# An antibody Fv against a Kerstersia divalent cation tolerance protein

The starting design is an antibody Fv set against a largely helical patch of the periplasmic divalent cation tolerance protein from Kerstersia. All structures here are predictions, and the outcomes come from scoring their interfaces, not from experiment.

Target: MTTLPPDCELLLSTFPDLALAQAVADELVLGGFAACVQIGAPVHSTYSWEGKLEHATEYPLQAKLSQAQRAGAIATIQRHHPYAVPEIICLPISAGLPAYLEWITACSTPAPAGPQA

Starting design: VH: EVQLQESGPSLVKPSQTLSLTCSVTGDSVSSSIWSWIRKFPGNKLEYMGYILSSGGTLYHPSLKSRISITRDTSKNQYYLQLNSVTTEDTATYYCARFLLEYWGQGTSVTVSS VL: DIVLTQSPATLSVTPGDSVSLSCRASQSVGFSLHWYQQKSHESPRLLIKYASQLVSGIPSRFSGSGSGTDFTLSINSVETEDFGMYFCQQIDASGFTFGGGTKLEIK

HC and LC mark the binder's heavy and light chains, each numbered sequentially from its first residue. Residues without either label belong to the target.

CDR-H2 lies along a target helix, where HC L52 packs on D26 and E27, HC S53 and HC S54 hydrogen-bond to E27, and HC S54 touches L30. From CDR-H1, HC S31 meets R79, and HC I33 rests on E27 and H80. In CDR-H3, HC F98 covers L20 and A23, and HC L99 touches L20 and P82.

LC S32 and LC Y50 both hydrogen-bond to the loop residue D17. LC Y50 also lies against P16 and P82, and LC I91 against A19 and L20.

Each design is built from and compared with the best so far, called the reference, which is initially the starting design.

## Around R79 and the target's loops

Problem: What does HC S31→V do in CDR-H1?

Solution: It is predicted to be harmless, with no real gain, so the reference stays. Like serine, valine packs on R79 and hydrogen-bonds to it through the backbone. A bond made by the main chain needs no hydroxyl, which probably explains the tolerance.

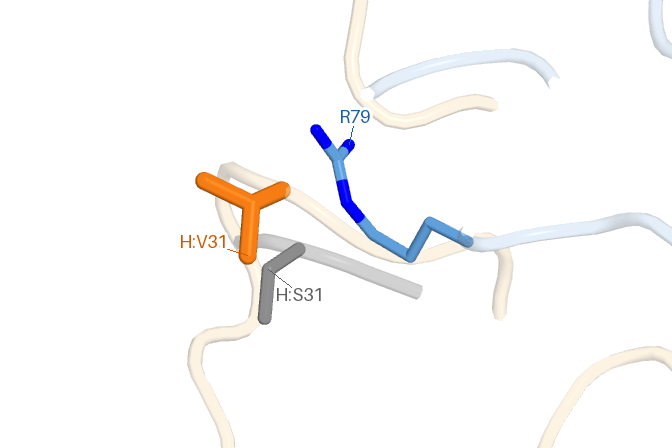
HC S31→V beside target R79, with the old side chain gray, the new one orange and target residues blue. The close-ups each come from a single predicted structure, whose polar contacts are dashed; the description keeps to bonds found in a majority of the models.

Problem: How does LC Y50→R fare in CDR-L2?

Solution: Predicted affinity is about level, and the substitution is not kept. Arginine still touches P16 but loses tyrosine's packing on P82 and its hydrogen bond to D17, while LC I91 leaves A19. Despite its positive charge, arginine forms no salt bridge with D17. The contacts do not explain why these losses cost so little.

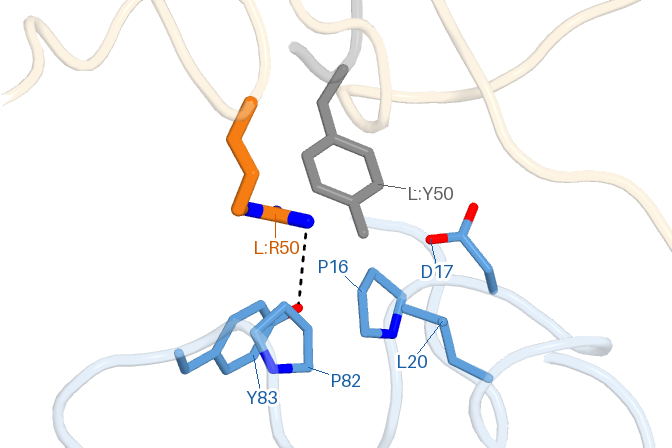
LC Y50→R with target P16, D17, L20, P82 and Y83.

## The helix face and its neighbors

Problem: What follows from HC S53→D in CDR-H2?

Solution: Predicted affinity falls. Serine bonds to E27 through both backbone and side chain, whereas the aspartate design cannot be placed on the target with confidence. A likely reason is that a small hydrogen-bond donor gives way to a negative charge beside a negative glutamate.

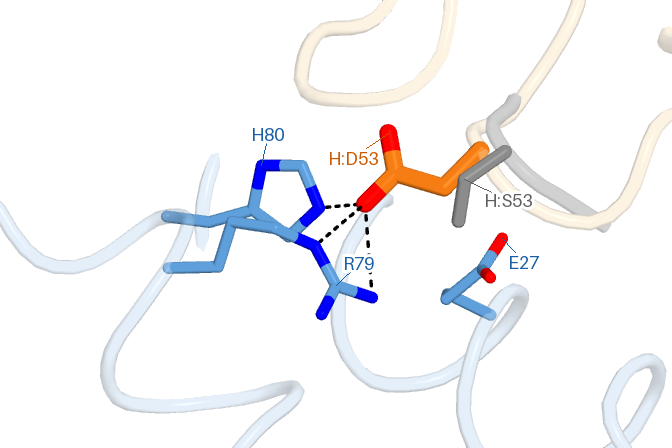
HC S53→D with target E27, R79 and H80.

Problem: What happens when HC L52→N in CDR-H2 is paired with LC I91→S in CDR-L3?

Solution: The pair is computed to be strongly unfavorable. In the reference, the leucine lies on D26 and E27 and the isoleucine on A19 and L20. With both replaced, no reliable binding position emerges. Losing two nonpolar contacts at once may be too much, but this design cannot apportion the blame.

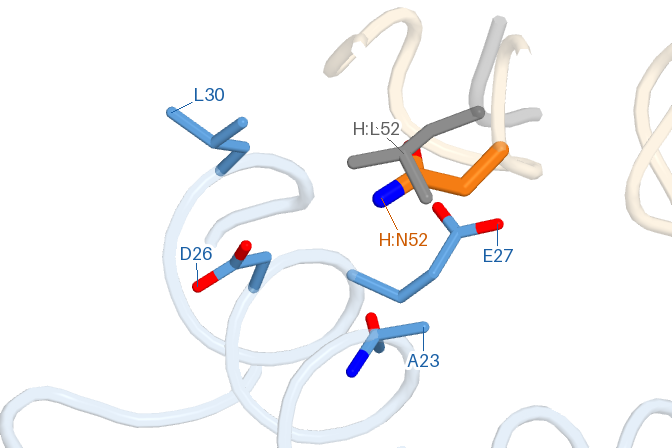
HC L52→N, laid onto the earlier design's pose, with target A23, D26, E27 and L30.

## The D17 loop and the patch at L20

Problem: How does the design respond to LC S32→G in CDR-L1?

Solution: The substitution is predicted to be harmful. Glycine has no hydroxyl to replace serine's hydrogen bond to D17, and the modelled docking becomes uncertain. The missing bond, a more flexible loop, or both could be responsible.

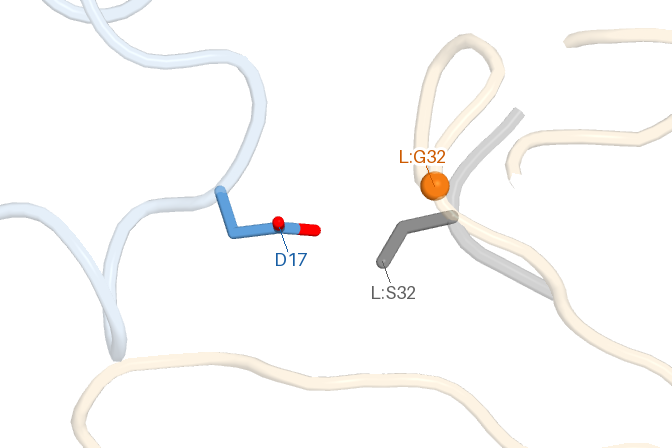
LC S32→G with target D17.

Problem: What is the effect of HC F98→V in CDR-H3?

Solution: Predicted affinity drops. Phenylalanine covers L20 and A23, while valine holds no consistent contact with the target. HC I33 also loses E27, and LC I91 loses A19.

Some contacts are gained: HC Y50 packs on A23, and LC D92 hydrogen-bonds to Y59 and the backbone of L18. They apparently cannot make up for a side chain too short to reach the nonpolar patch.

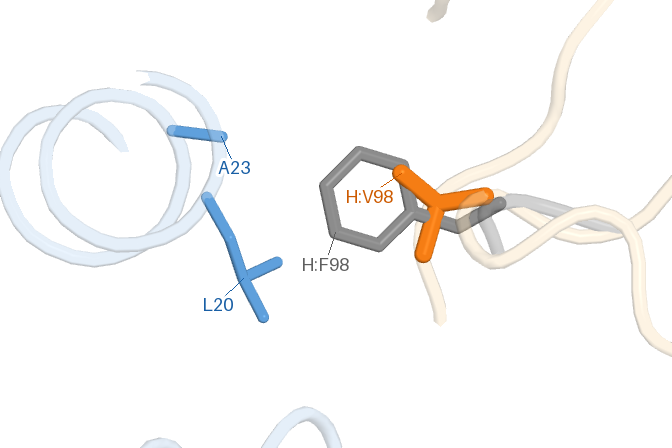
HC F98→V with target L20 and A23.

Problem: What does LC D92→G do in CDR-L3?

Solution: It is computed to be neutral, and the reference is unchanged. Aspartate and glycine both only graze A19, so this side chain seems to contribute little in the present arrangement. HC L99 loses its packing on L20 and P82 without an evident penalty.

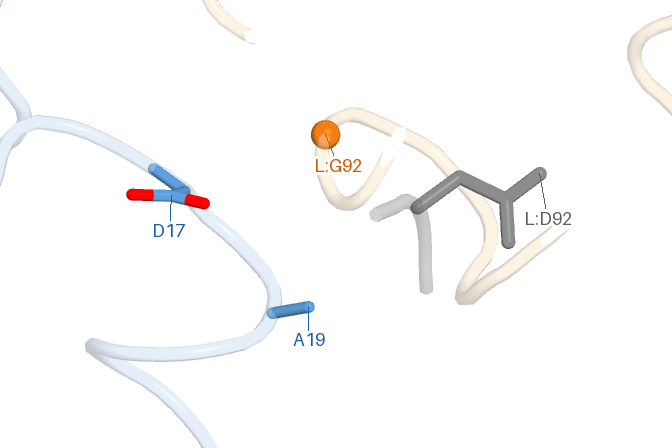
LC D92→G with target D17 and A19.

Problem: How do HC I33→N in CDR-H1 and LC Y50→F in CDR-L2 fare together?

Solution: Predicted affinity falls sharply, and the model finds no convincing placement. Asparagine puts a polar amide where isoleucine packs on E27 and H80. Phenylalanine keeps the ring that lies on P16 and P82 but lacks the hydroxyl for D17. Since LC Y50→R loses that bond at little cost, suspicion leans toward HC I33→N, though neither substitution is tested alone.

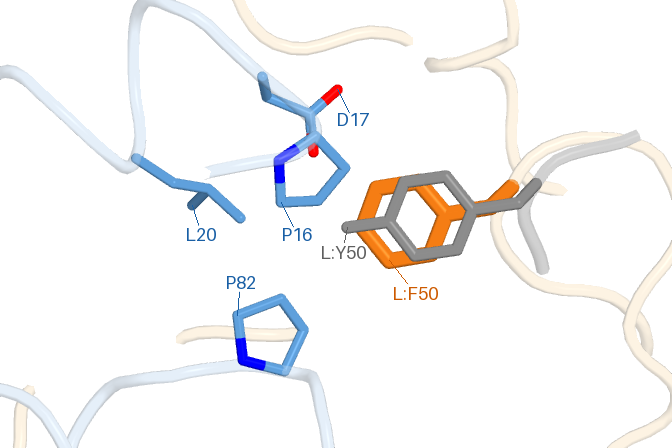
LC Y50→F, laid onto the earlier design's pose, with target P16, D17, L20 and P82.

## CDR-H2 beside D26 and E27

Problem: What comes of HC L52→T?

Solution: This substitution is predicted to be very harmful. Leucine's packing on D26 and E27 gives way to a complex with no dependable geometry. Acidic residues have carbon stems that a nonpolar side chain can lie against, and threonine is probably too short and polar to do so here.

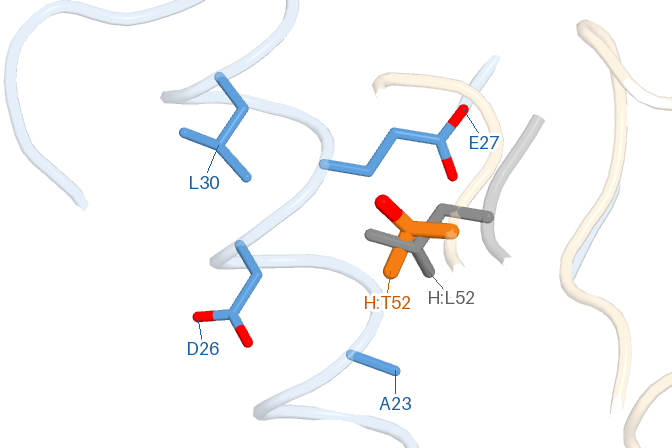
HC L52→T with target A23, D26, E27 and L30.

Problem: And what of HC S53→L next door?

Solution: Predicted affinity falls steeply, with no trustworthy docking. Leucine cannot make serine's side-chain hydrogen bond to E27 and needs more room. Together with the aspartate design, this suggests that the site favors a small, uncharged donor.

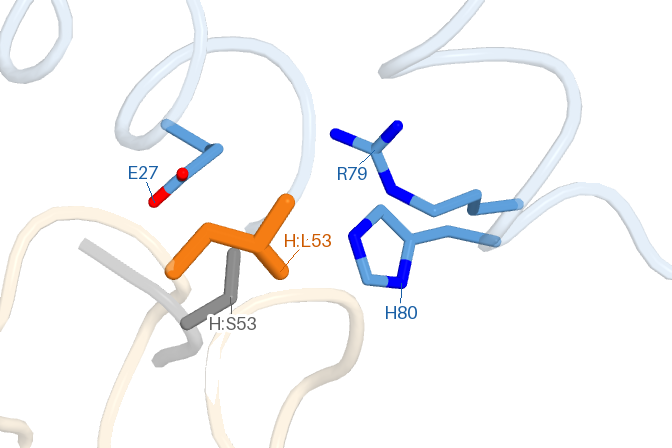
HC S53→L with target E27, R79 and H80.

## The edges of the interface

Problem: What does LC F31→Q do in CDR-L1?

Solution: Predicted affinity rises, and this design becomes the reference. Neither side chain keeps a steady hold on the target, and LC I91 loses its packing on A19, so the contacts do not account for the gain. An indirect effect on how the loop sits is possible. In the new reference, LC I91 packs on D17 and L20, and HC L52 also reaches A23.

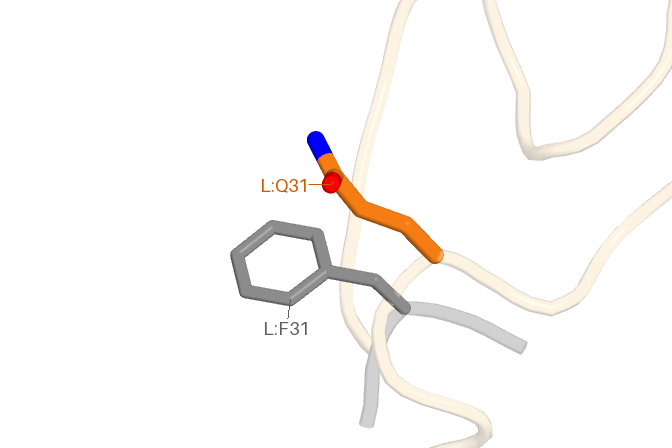
LC F31→Q, with no target residue near enough to be drawn.

Problem: What happens with HC Y50→T and HC G56→N together in CDR-H2?

Solution: The combination is computed to be highly unfavorable, and the Fv has no well-defined position on the target. The tyrosine only brushes A23 and D26, and the glycine L30, so lost contacts hardly explain it. The ring may support the loop, or the turn may need glycine's flexibility, but the two effects cannot be separated.

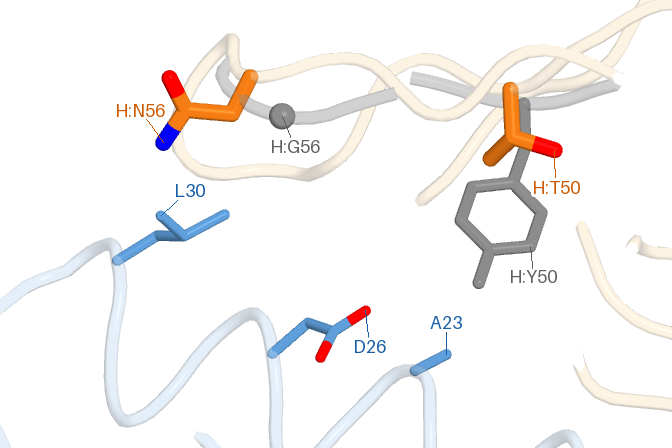
HC G56→N and HC Y50→T with target A23, D26 and L30.

## CDR-L3 and the heavy-chain loops

Problem: How does HC I33→S in CDR-H1 combine with LC I91→Y?

Solution: Together they are predicted to be harmful. The serine trades isoleucine's packing on E27 and H80 for a hydrogen bond to H80. The tyrosine packs on D17 and L20, gaining no new partner for its extra bulk. HC F98 picks up H80, while HC L52 loses A23. Reduced packing along the helix is a plausible cause, though either substitution could contribute.

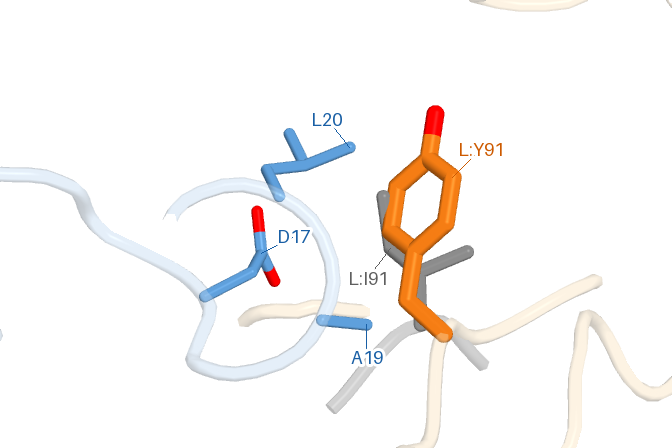
LC I91→Y with target D17, A19 and L20.

Problem: What follows from LC A93→W with LC G95→Q, both in CDR-L3?

Solution: Predicted affinity declines. Tryptophan packs on L18 just as alanine does, and glutamine, like glycine, makes no lasting target contact. Meanwhile LC S32 loses its hydrogen bond to D17. The larger side chains may shift the light chain off that loop, in keeping with the cost of LC S32→G.

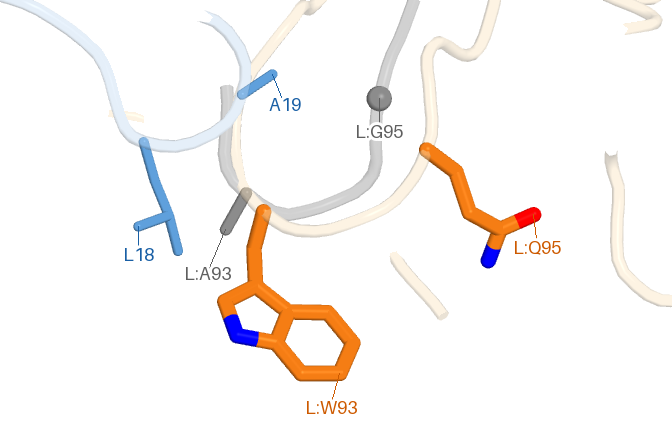
LC A93→W and LC G95→Q with target L18 and A19.

Problem: What does HC L52→R do in CDR-H2?

Solution: It is computed to be strongly unfavorable. Leucine packs on A23, D26 and E27, while the arginine design yields no credible placement, despite two acids nearby. Threonine, arginine and, in a pair, asparagine all fare poorly here, which suggests that leucine's nonpolar shape matters more than matching charge.

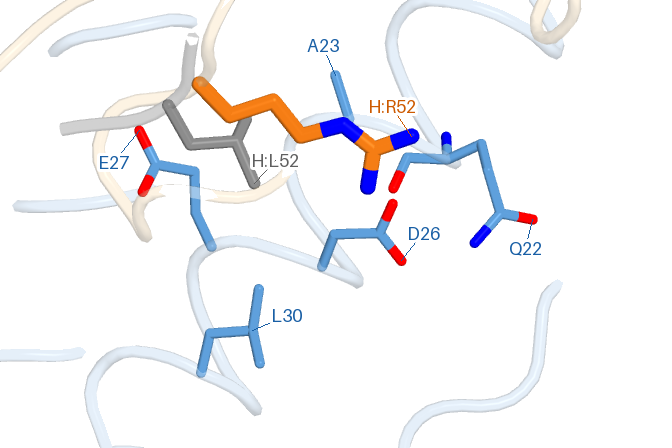
HC L52→R, laid onto the earlier design's pose, with target Q22, A23, D26, E27 and L30.

Problem: How does HC S54→V in CDR-H2 fare alongside LC I91→S?

Solution: The pair is predicted to be helpful, and both substitutions enter the reference. Valine gives up serine's side-chain bond to E27 but keeps the backbone one, and its packing extends from L30 to E27 and G31. LC S91 replaces isoleucine's packing on D17 and L20 with a hydrogen bond to D17. In addition, LC S32 bonds to the backbone of P16, and LC D92 forms main-chain bonds with L18 and A19.

Valine plausibly suits the helix surface, while the smaller serine may let the light chain settle closer. Neither can take the credit alone. The presence of LC I91→S here does suggest that HC L52→N was the greater burden in their earlier pairing.

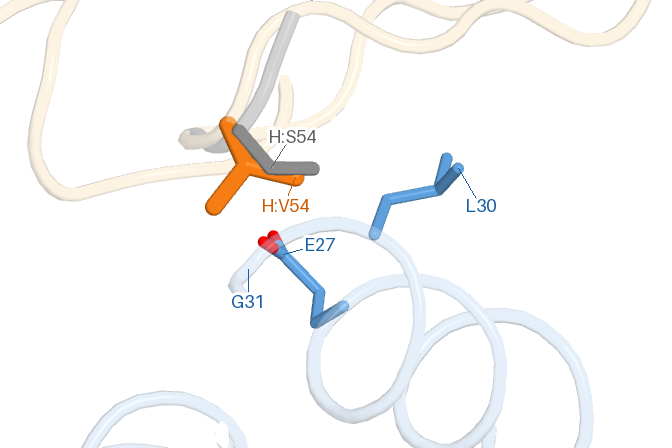
HC S54→V with target E27, L30 and G31.

## The resulting design

The best design carries LC F31→Q, HC S54→V and LC I91→S. Its predicted affinity is far above that of the start, although the modelled interface is only moderately confident.

Final design: VH: EVQLQESGPSLVKPSQTLSLTCSVTGDSVSSSIWSWIRKFPGNKLEYMGYILSVGGTLYHPSLKSRISITRDTSKNQYYLQLNSVTTEDTATYYCARFLLEYWGQGTSVTVSS VL: DIVLTQSPATLSVTPGDSVSLSCRASQSVGQSLHWYQQKSHESPRLLIKYASQLVSGIPSRFSGSGSGTDFTLSINSVETEDFGMYFCQQSDASGFTFGGGTKLEIK

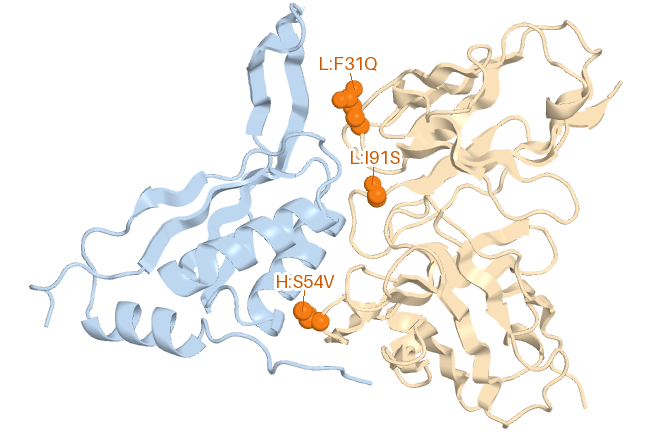
The whole final complex, with the target pale blue, the binder pale orange and side chains that differ from the start as orange spheres.

## What this target wants from a binder

Along the helix, the predictions favor nonpolar packing around a small polar anchor. Leucine at HC 52 covers A23, D26 and E27, serine at HC 53 bonds to E27, and the large ring of HC F98 reaches L20 and A23. Isoleucine at HC 33 and valine at HC 54 extend the packing to H80, L30 and G31, though their evidence comes from paired substitutions.

At D17, the predictions favor hydroxyl donors. The case is clearest for LC S32, which is joined by LC S91 and the more replaceable LC Y50. LC D92 adds bonds to Y59 and the backbone of L18 and A19. Just off the interface, glutamine is preferred to phenylalanine at LC 31, while HC 31 accepts serine or valine.

The predictions disfavor polar or charged replacements at HC 52, an acid or a bulky nonpolar group at HC 53, valine at HC 98 and glycine at LC 32. They also argue against replacing HC Y50 and HC G56 together, or enlarging LC A93 and LC G95 together, however little those residues touch the target.